# A minibinder for bis(5'-nucleosyl)-tetraphosphatase

The starting design was a 67-residue minibinder that set a helix and a strand against its target, the asymmetrical bis(5'-nucleosyl)-tetraphosphatase from Candidatus Marinimicrobia. All structures and binding effects described here were computed, not measured.

Target sequence: MTDDYDERSAGFILCKRNGETKYLLLLHGSDYWNFPKGKLESGESYLEAALRELKEETGITKIEIVDGFTFRYEYSFNAGSLRIKKLVKMFLAYYLRGDVVISYEHKRFKWSTFDEAIAILKFENIKRQLREAESFLAKKNQ

Starting binder sequence: PTKKDLEIIEEVAFEPAMAMDLTDTVTEGNTTISKGSMNIPLPIEDDSGKIKTFDLEISMKTTVDRN

In silico complex, binder last:
Amino acid sequence: MTDDYDERSAGFILCKRNGETKYLLLLHGSDYWNFPKGKLESGESYLEAALRELKEETGITKIEIVDGFTFRYEYSFNAGSLRIKKLVKMFLAYYLRGDVVISYEHKRFKWSTFDEAIAILKFENIKRQLREAESFLAKKNQ
Amino acid sequence: PTKKDLEIIEEVAFEPAMAMDLTDTVTEGNTTISKGSMNIPLPIEDDSGKIKTFDLEISMKTTVDRN
């Protein structure tokens, strides 16, 4: 049997195409920037959860999902005999319209260019999500 | 460690673990596996007032689909 997950989450790398390409980042209450994401609820698909969390965290509902891209990662924390294992699936989408209204769980939001985002994102895994999305979008536009 | 301790560990360990240099990295195709370990102080005191710490193993597996 493959591993069971204690938590499943999903979110969006959300891209605005108005002029220079920009990505939506949220400043977490713990003082790190990330993409909008959150935990699956009972019965949700990953995409359903990503859409719901985007709405809950940012108010955004008008997007165009970019087919053919997912960034999936799983991580575990092991302490003695106890283990916590988590899975995250990130989708890619274009922003279409709507004002960002962040939830109380986040301090700020920012529409960041690639270079700005690389400079403020702290974690390599999140930077990799951005790099893979940017690379995919570049190829798609060739 | 207790189940409650693990919940606290995951809450406080995310940032340090994600910033940690995971040098044991193996890539096959679209999948990357990275591993590391660290000792983590928790925002919990035991009965004697000493901060609890735990040795933590972290593993991450990443898969990217680009069709």

The binder's third strand paired with a target strand through backbone hydrogen bonds, from binder E57 with target N78 to binder N67 with target G68. Along it, binder M60, T62 and V64 rested on the target's Y75 or F71. The binder's helix placed F14 against target Y32 and F123, and M18 against target F123 and N125. Each step below made one or more swaps in the reference, the best design up to that point. Residues belong to the binder unless marked as the target's.

1. Binding with I58Y was predicted to improve greatly. On the third strand, tyrosine lay against target F77, as isoleucine had. In the helix, A13 reached target F77, and M18 gained packing with target Y73 and a backbone hydrogen bond with target E124, although A19 left target F123. The benefit may therefore have come from a resettled helix more than from the ring itself. This variant became the reference.

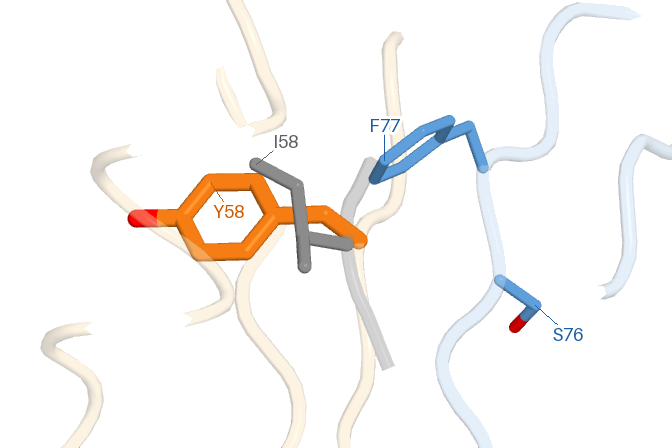
The I58Y swap beside target S76 and F77, with the old side chain in gray, the new one in orange and target residues in blue. Here and below, any dashes link polar atoms that lie close in one sampled model; the text counts only contacts that most of the models share.

2. Under the A13V swap, interaction with the target was expected to be disfavoured. This helix position met target F77 with either side chain, but E10 parted from target I84, and M18 lost its backbone bond to target E124. The bulkier valine may have nudged the helix in this particular setting. It was not kept.

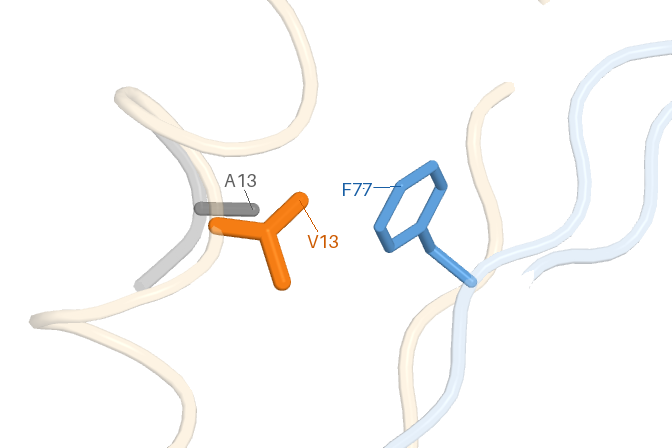
The A13V swap beside target F77.

3. Versus the reference, the variant with M20E, D55I and K61Y was predicted to bind far worse. Loop residue M20 had made a backbone hydrogen bond to target R128, whereas glutamate only grazed target E124. On the third strand, position 55 stayed marginal, and Y61 kept the backbone bond to target E74 while adding packing. The E15 salt bridge to target K122 also vanished. No single swap could be blamed, and all were dropped.

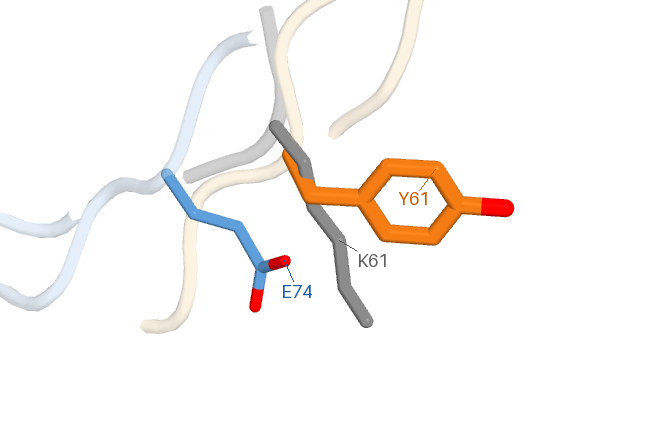
The K61Y swap beside target E74.

4. For the binder in complex with the target, F14Y, A19M and M60R together were modelled as a strongly affinity-reducing change. In the helix, Y14 retained target Y32 and F123 but lost target Y75, while M19 reached target F123. On the strand, R60 lost methionine's contact with target Y73. A charge among aromatic rings may have been costly to bury, though that swap was not isolated. The reference stood.

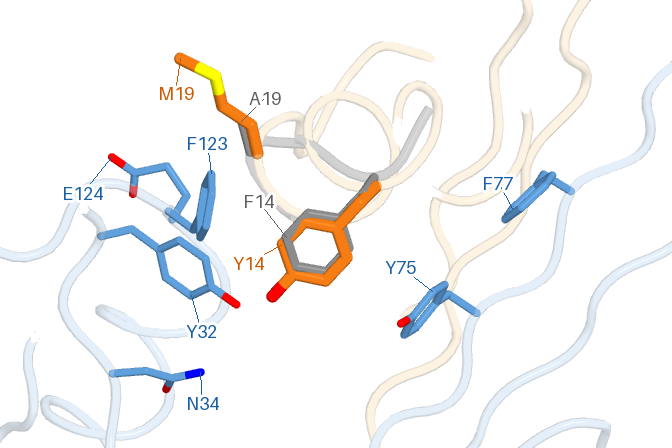
The F14Y and A19M swaps with target Y32, N34, Y75, F77, F123 and E124.

5. The E28I mutant was classified, by prediction, as strongly affinity-reducing. Neither side chain at this first-strand position made a lasting contact with the target. Elsewhere, P1, L6 and M18 lost packing with target L82, I84 and Y73, respectively. The local contacts did not explain so large a loss, and E28 was retained.

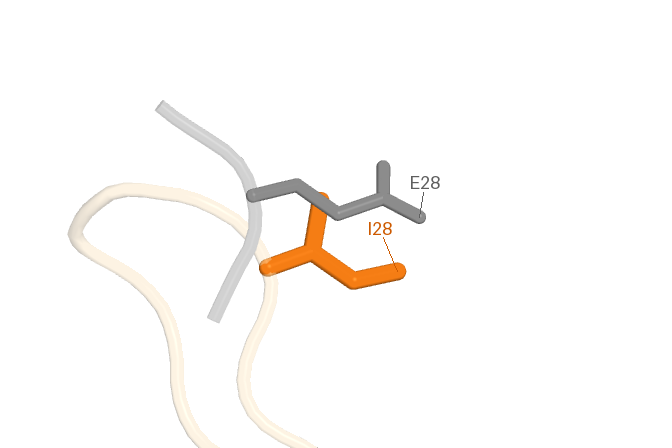
The E28I swap, with the old binder laid onto the new pose and no target residue near enough to draw.

6. P1Y, F54L and D55A, when placed in the reference, shifted predicted binding very unfavourably. Their own contacts hardly changed: the terminal residue still met target L82, strand position 54 still met target A79, and position 55 remained peripheral. However, M18 lost target Y73 and its backbone bonds to target E124 and N125, suggesting an indirect cost at the helix end. The swaps were discarded.

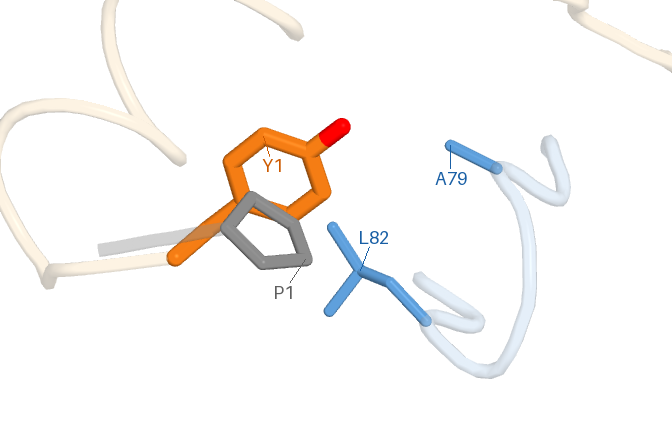
The P1Y swap near target A79 and L82, with the old binder laid onto the new pose.

7. Binding with I9L, A13V and L56Q was predicted to worsen sharply. In the reference, helix residues I9 and A13 and strand residue L56 all lay near target F77. The variant could not be placed reliably on the target, so its contacts offered no explanation. Crowding that ring while adding a polar neighbour was one possible cause. The reference was unchanged.

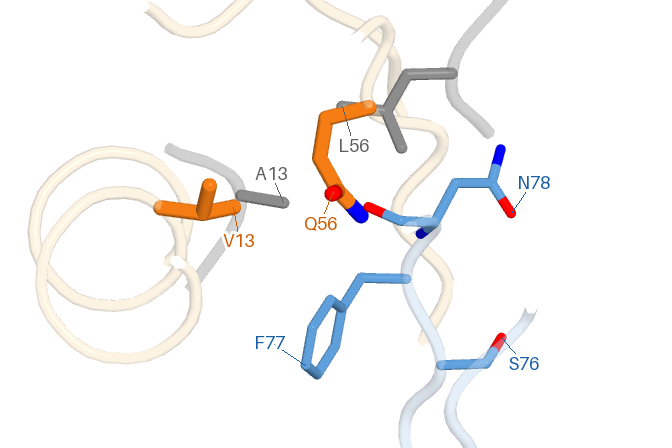
The L56Q and A13V swaps with target S76, F77 and N78.

8. Under the M18N swap, interaction with the target was expected to be strongly disfavoured. Near the helix end, methionine had nestled among target Y73, F123, N125 and I126. Asparagine preserved the backbone bonds to target E124 and N125 but packed only against target F123. This lone swap suggested that backbone bonding was not enough, and that a short polar side chain could not fill the largely nonpolar site. M18 stayed.

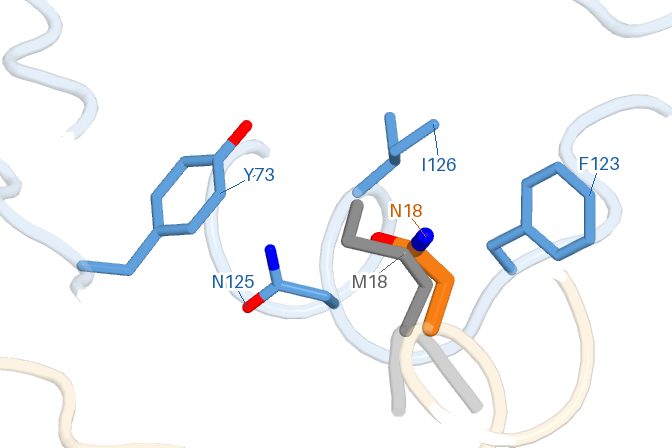
The M18N swap among target Y73, F123, N125 and I126.

9. Versus the reference, the combination of F14K, T62Q and R66S was computed to bind far worse. Lysine gave up the packing of F14 against target Y32, Y75 and F123. On the strand, Q62 added target Y73, while S66 stayed against target F136 without arginine's salt bridge to target E132. Loss of the aromatic packing was a plausible cause, although the effects could not be separated. None was carried forward.

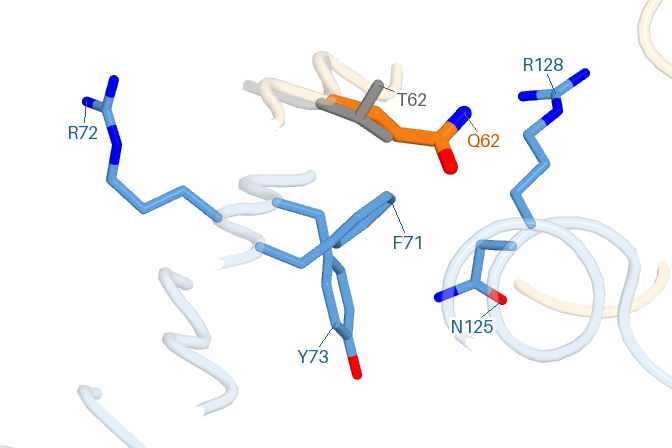
The T62Q swap with target F71, R72, Y73, N125 and R128.

10. For the bound design, P1A, F14M and M60I amounted to a large predicted reduction in affinity. A1 still touched target L82, but M14 merely brushed target Y75, and I60 kept target Y75 while losing target Y73 and N125. Both replacements were hydrophobic, which suggested that shape and reach also mattered in this aromatic region. The reference remained in place.

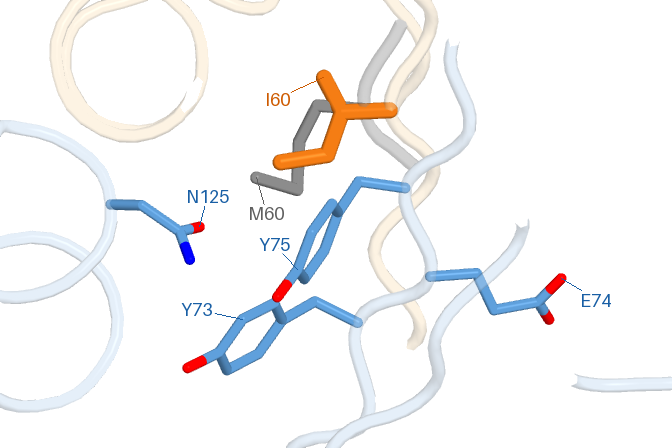
The M60I swap with target Y73, E74, Y75 and N125.

11. The mutant carrying L6W, E10N and F14Y was classed as affinity-reducing in the prediction. Along the helix, W6 added target A79, and N10 replaced the salt bridge to target K86 with a hydrogen bond. Y14 kept its aromatic partners and hydrogen-bonded to target N34. Meanwhile M18 lost target I126, and M60 lost target N125. The new contacts apparently did not repay the losses, and the variant was set aside.

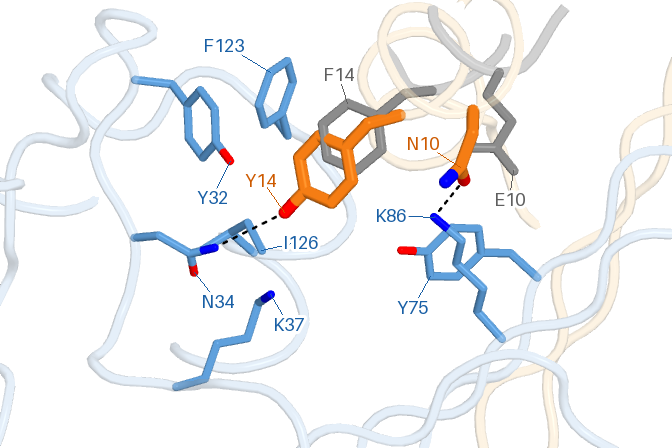
The F14Y and E10N swaps with target residues including Y32, N34, Y75, K86 and F123.

12. P16Q, E57S and Y58I, when placed in the reference, shifted predicted binding favourably. Helix position 16 had no stable target contact before or after. S57 kept the backbone pairing with target N78 but lost glutamate's additional hydrogen bond, and the restored I58 only skimmed target S76 and F77. A17 gained packing with target Y75, and the backbones of A17 and M18 gained hydrogen bonds to target N125. Removing proline, which interrupts helical hydrogen bonding, may have let the helix end settle, but no variant tested this alone. This design became the reference.

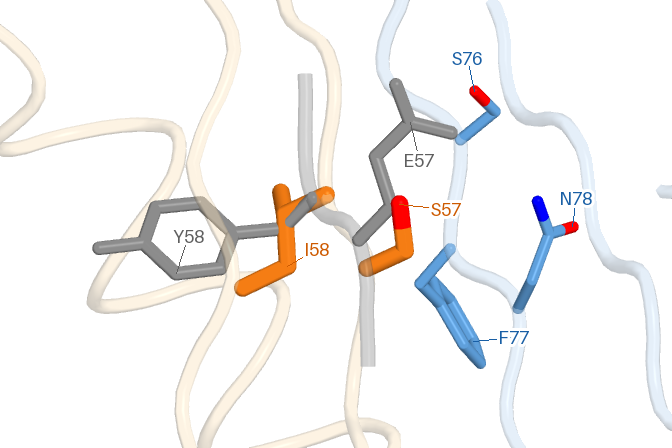
The E57S and Y58I swaps beside target S76, F77 and N78.

13. Binding with L6I, M18K and L22E was predicted to worsen. I6 still met target L82. K18 retained much of methionine's packing and hydrogen-bonded to target Y73, but lost target Y75. In the loop, E22 exchanged packing with target N125 for a salt bridge to target R128. The A17 and M20 backbones also let go of target N125, so the new charges may have unsettled that region. The swaps were not kept.

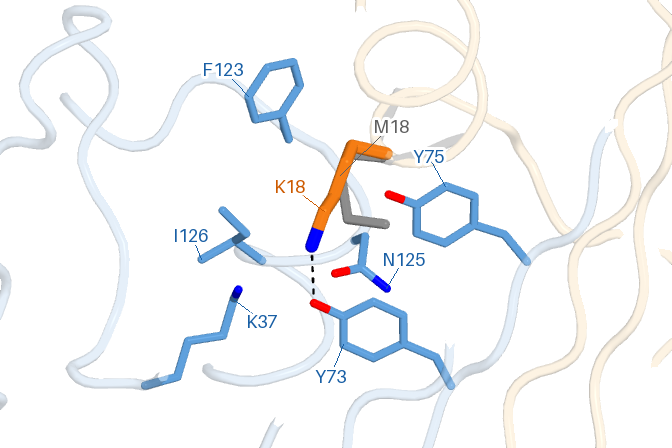
The M18K swap among target K37, Y73, Y75, F123, N125 and I126.

14. Under L22Q, F54Y and R66Q, interaction with the target was expected to be essentially unaffected. Q22 lost leucine's contact with target N125, and nearby backbone hydrogen bonds to that residue disappeared. Y54 stayed on target A79. Q66 hydrogen-bonded to target E132 in place of the salt bridge and lay against target F69 as well as F136. Gains and losses may have cancelled, and the reference stood.

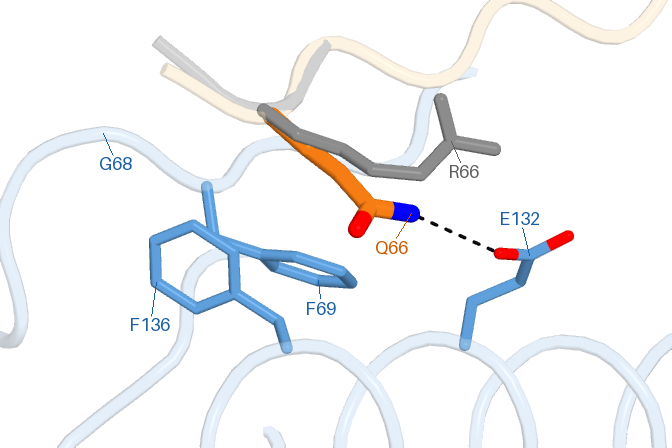
The R66Q swap with target G68, F69, E132 and F136.

15. Versus the reference, P1M was predicted to bind about equally well. Methionine rested against target L82, which proline had scarcely reached. Extra packing at a presumably mobile chain end seemed to be worth little, and P1 was retained.

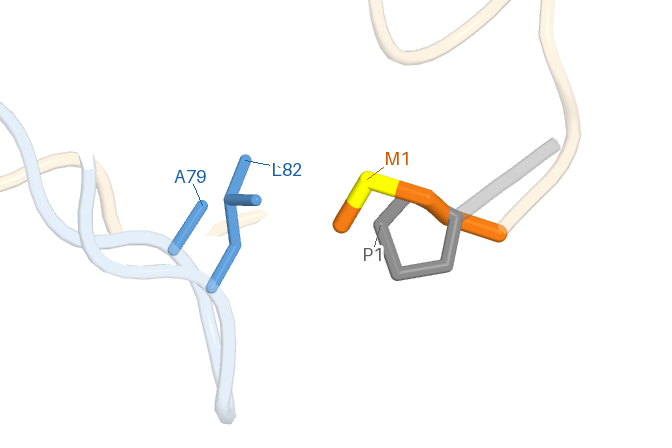
The P1M swap near target A79 and L82.

16. For the binder in the complex, D55P was modelled as an affinity-neutral change. Both residues made only glancing contact with target N78, A79 and G80. The position lay before the stretch of strand that paired with the target, which may explain why even proline was tolerated. The swap was not adopted.

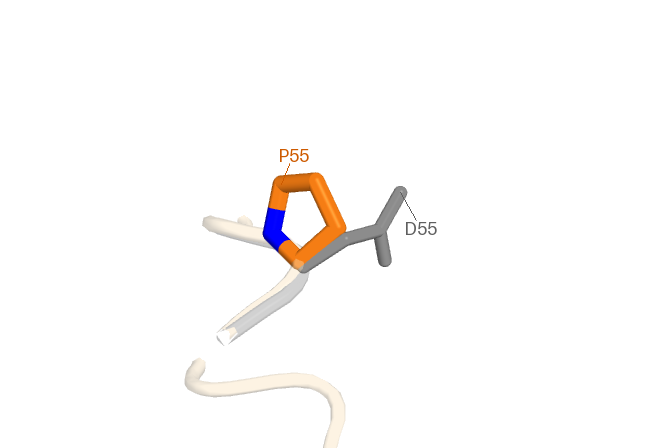
The D55P swap, with no target residue near enough to draw.

17. The mutant with E10V, A13V and T62V received a computed classification of affinity-neutral. V10 stayed against target F77 without the salt bridge to target K86, and V13 touched target Y75 as well as F77. V62 kept threonine's packing with target F71 and R128 but lost its hydrogen bond to the latter. Those polar links thus seemed dispensable in this combination, and the earlier cost of A13V appeared to depend on its surroundings. The reference was kept.

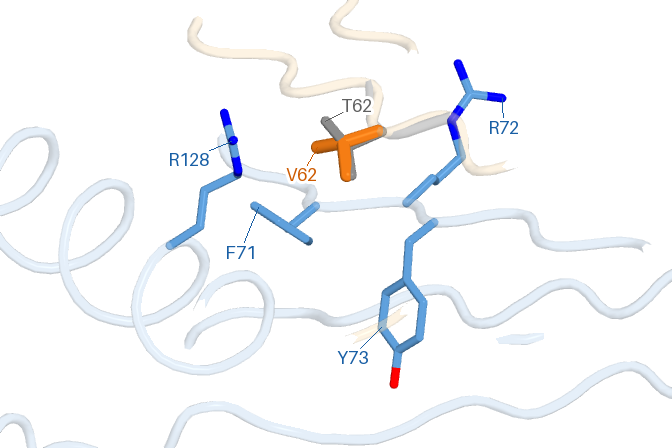
The T62V swap with target F71, R72, Y73 and R128.

18. E10S, E15L and A17Q, when placed in the reference, shifted predicted binding unfavourably. S10 lost the salt bridge to target K86 and most contact with target F77, while L15 still met target F123. Q17 stayed against target Y75 but lost the backbone hydrogen bond to target N125. F14 parted from target Y75 and F123, and M18 from target Y73, suggesting that the helix sat less snugly. These swaps were dropped.

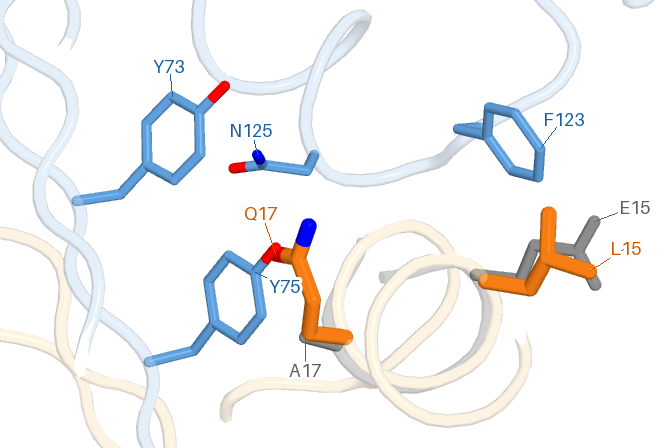
The A17Q and E15L swaps with target Y73, Y75, F123 and N125.

The best design overall came from step 12 and was predicted to bind far better than the start, with a confidently modelled interface. Because position 58 had returned to isoleucine, it differed from the start only by P16Q and E57S.

Final binder sequence: PTKKDLEIIEEVAFEQAMAMDLTDTVTEGNTTISKGSMNIPLPIEDDSGKIKTFDLSISMKTTVDRN

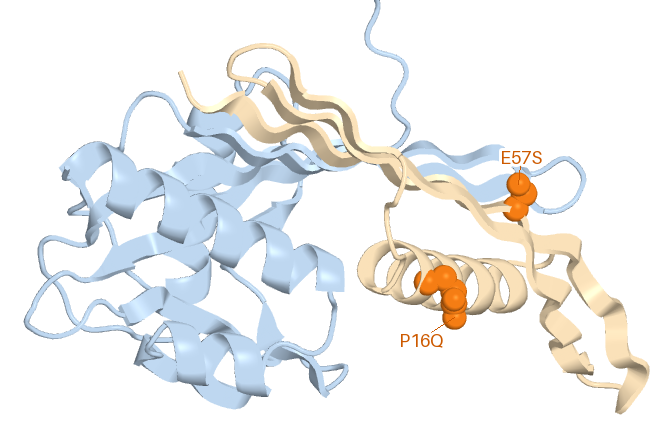
The whole final complex, with the target in pale blue, the binder in pale orange and the side chains that differ from the start as orange spheres.

The predictions favoured a binder that paired its strand, from position 57 to 67, with the target's edge from N78 to G68, and covered the neighbouring aromatic surface with its helix. The clearest side-chain preference was for long, nonpolar methionine at 18, against target Y73, Y75 and F123. Phenylalanine at 14 and methionine at 60 also appeared to carry the interface, since every variant that replaced them fared worse, though always alongside other swaps. The best design combined a proline-free position 16, a small alanine at 17 and serine at 57, with the helix end hydrogen-bonded to target N125.

Positions 1 and 55 were more permissive. In combinations, valine served at 10 and 62, and glutamine at 66 still reached target E132 and F136. The predictions argued against short polar or charged side chains at the central positions 14, 18 and 60, and called for caution with added bulk at 13 and with isoleucine at the remote position 28. Above all, they favoured preserving the packing on the target's aromatic rings over trading it for a new hydrogen bond or salt bridge.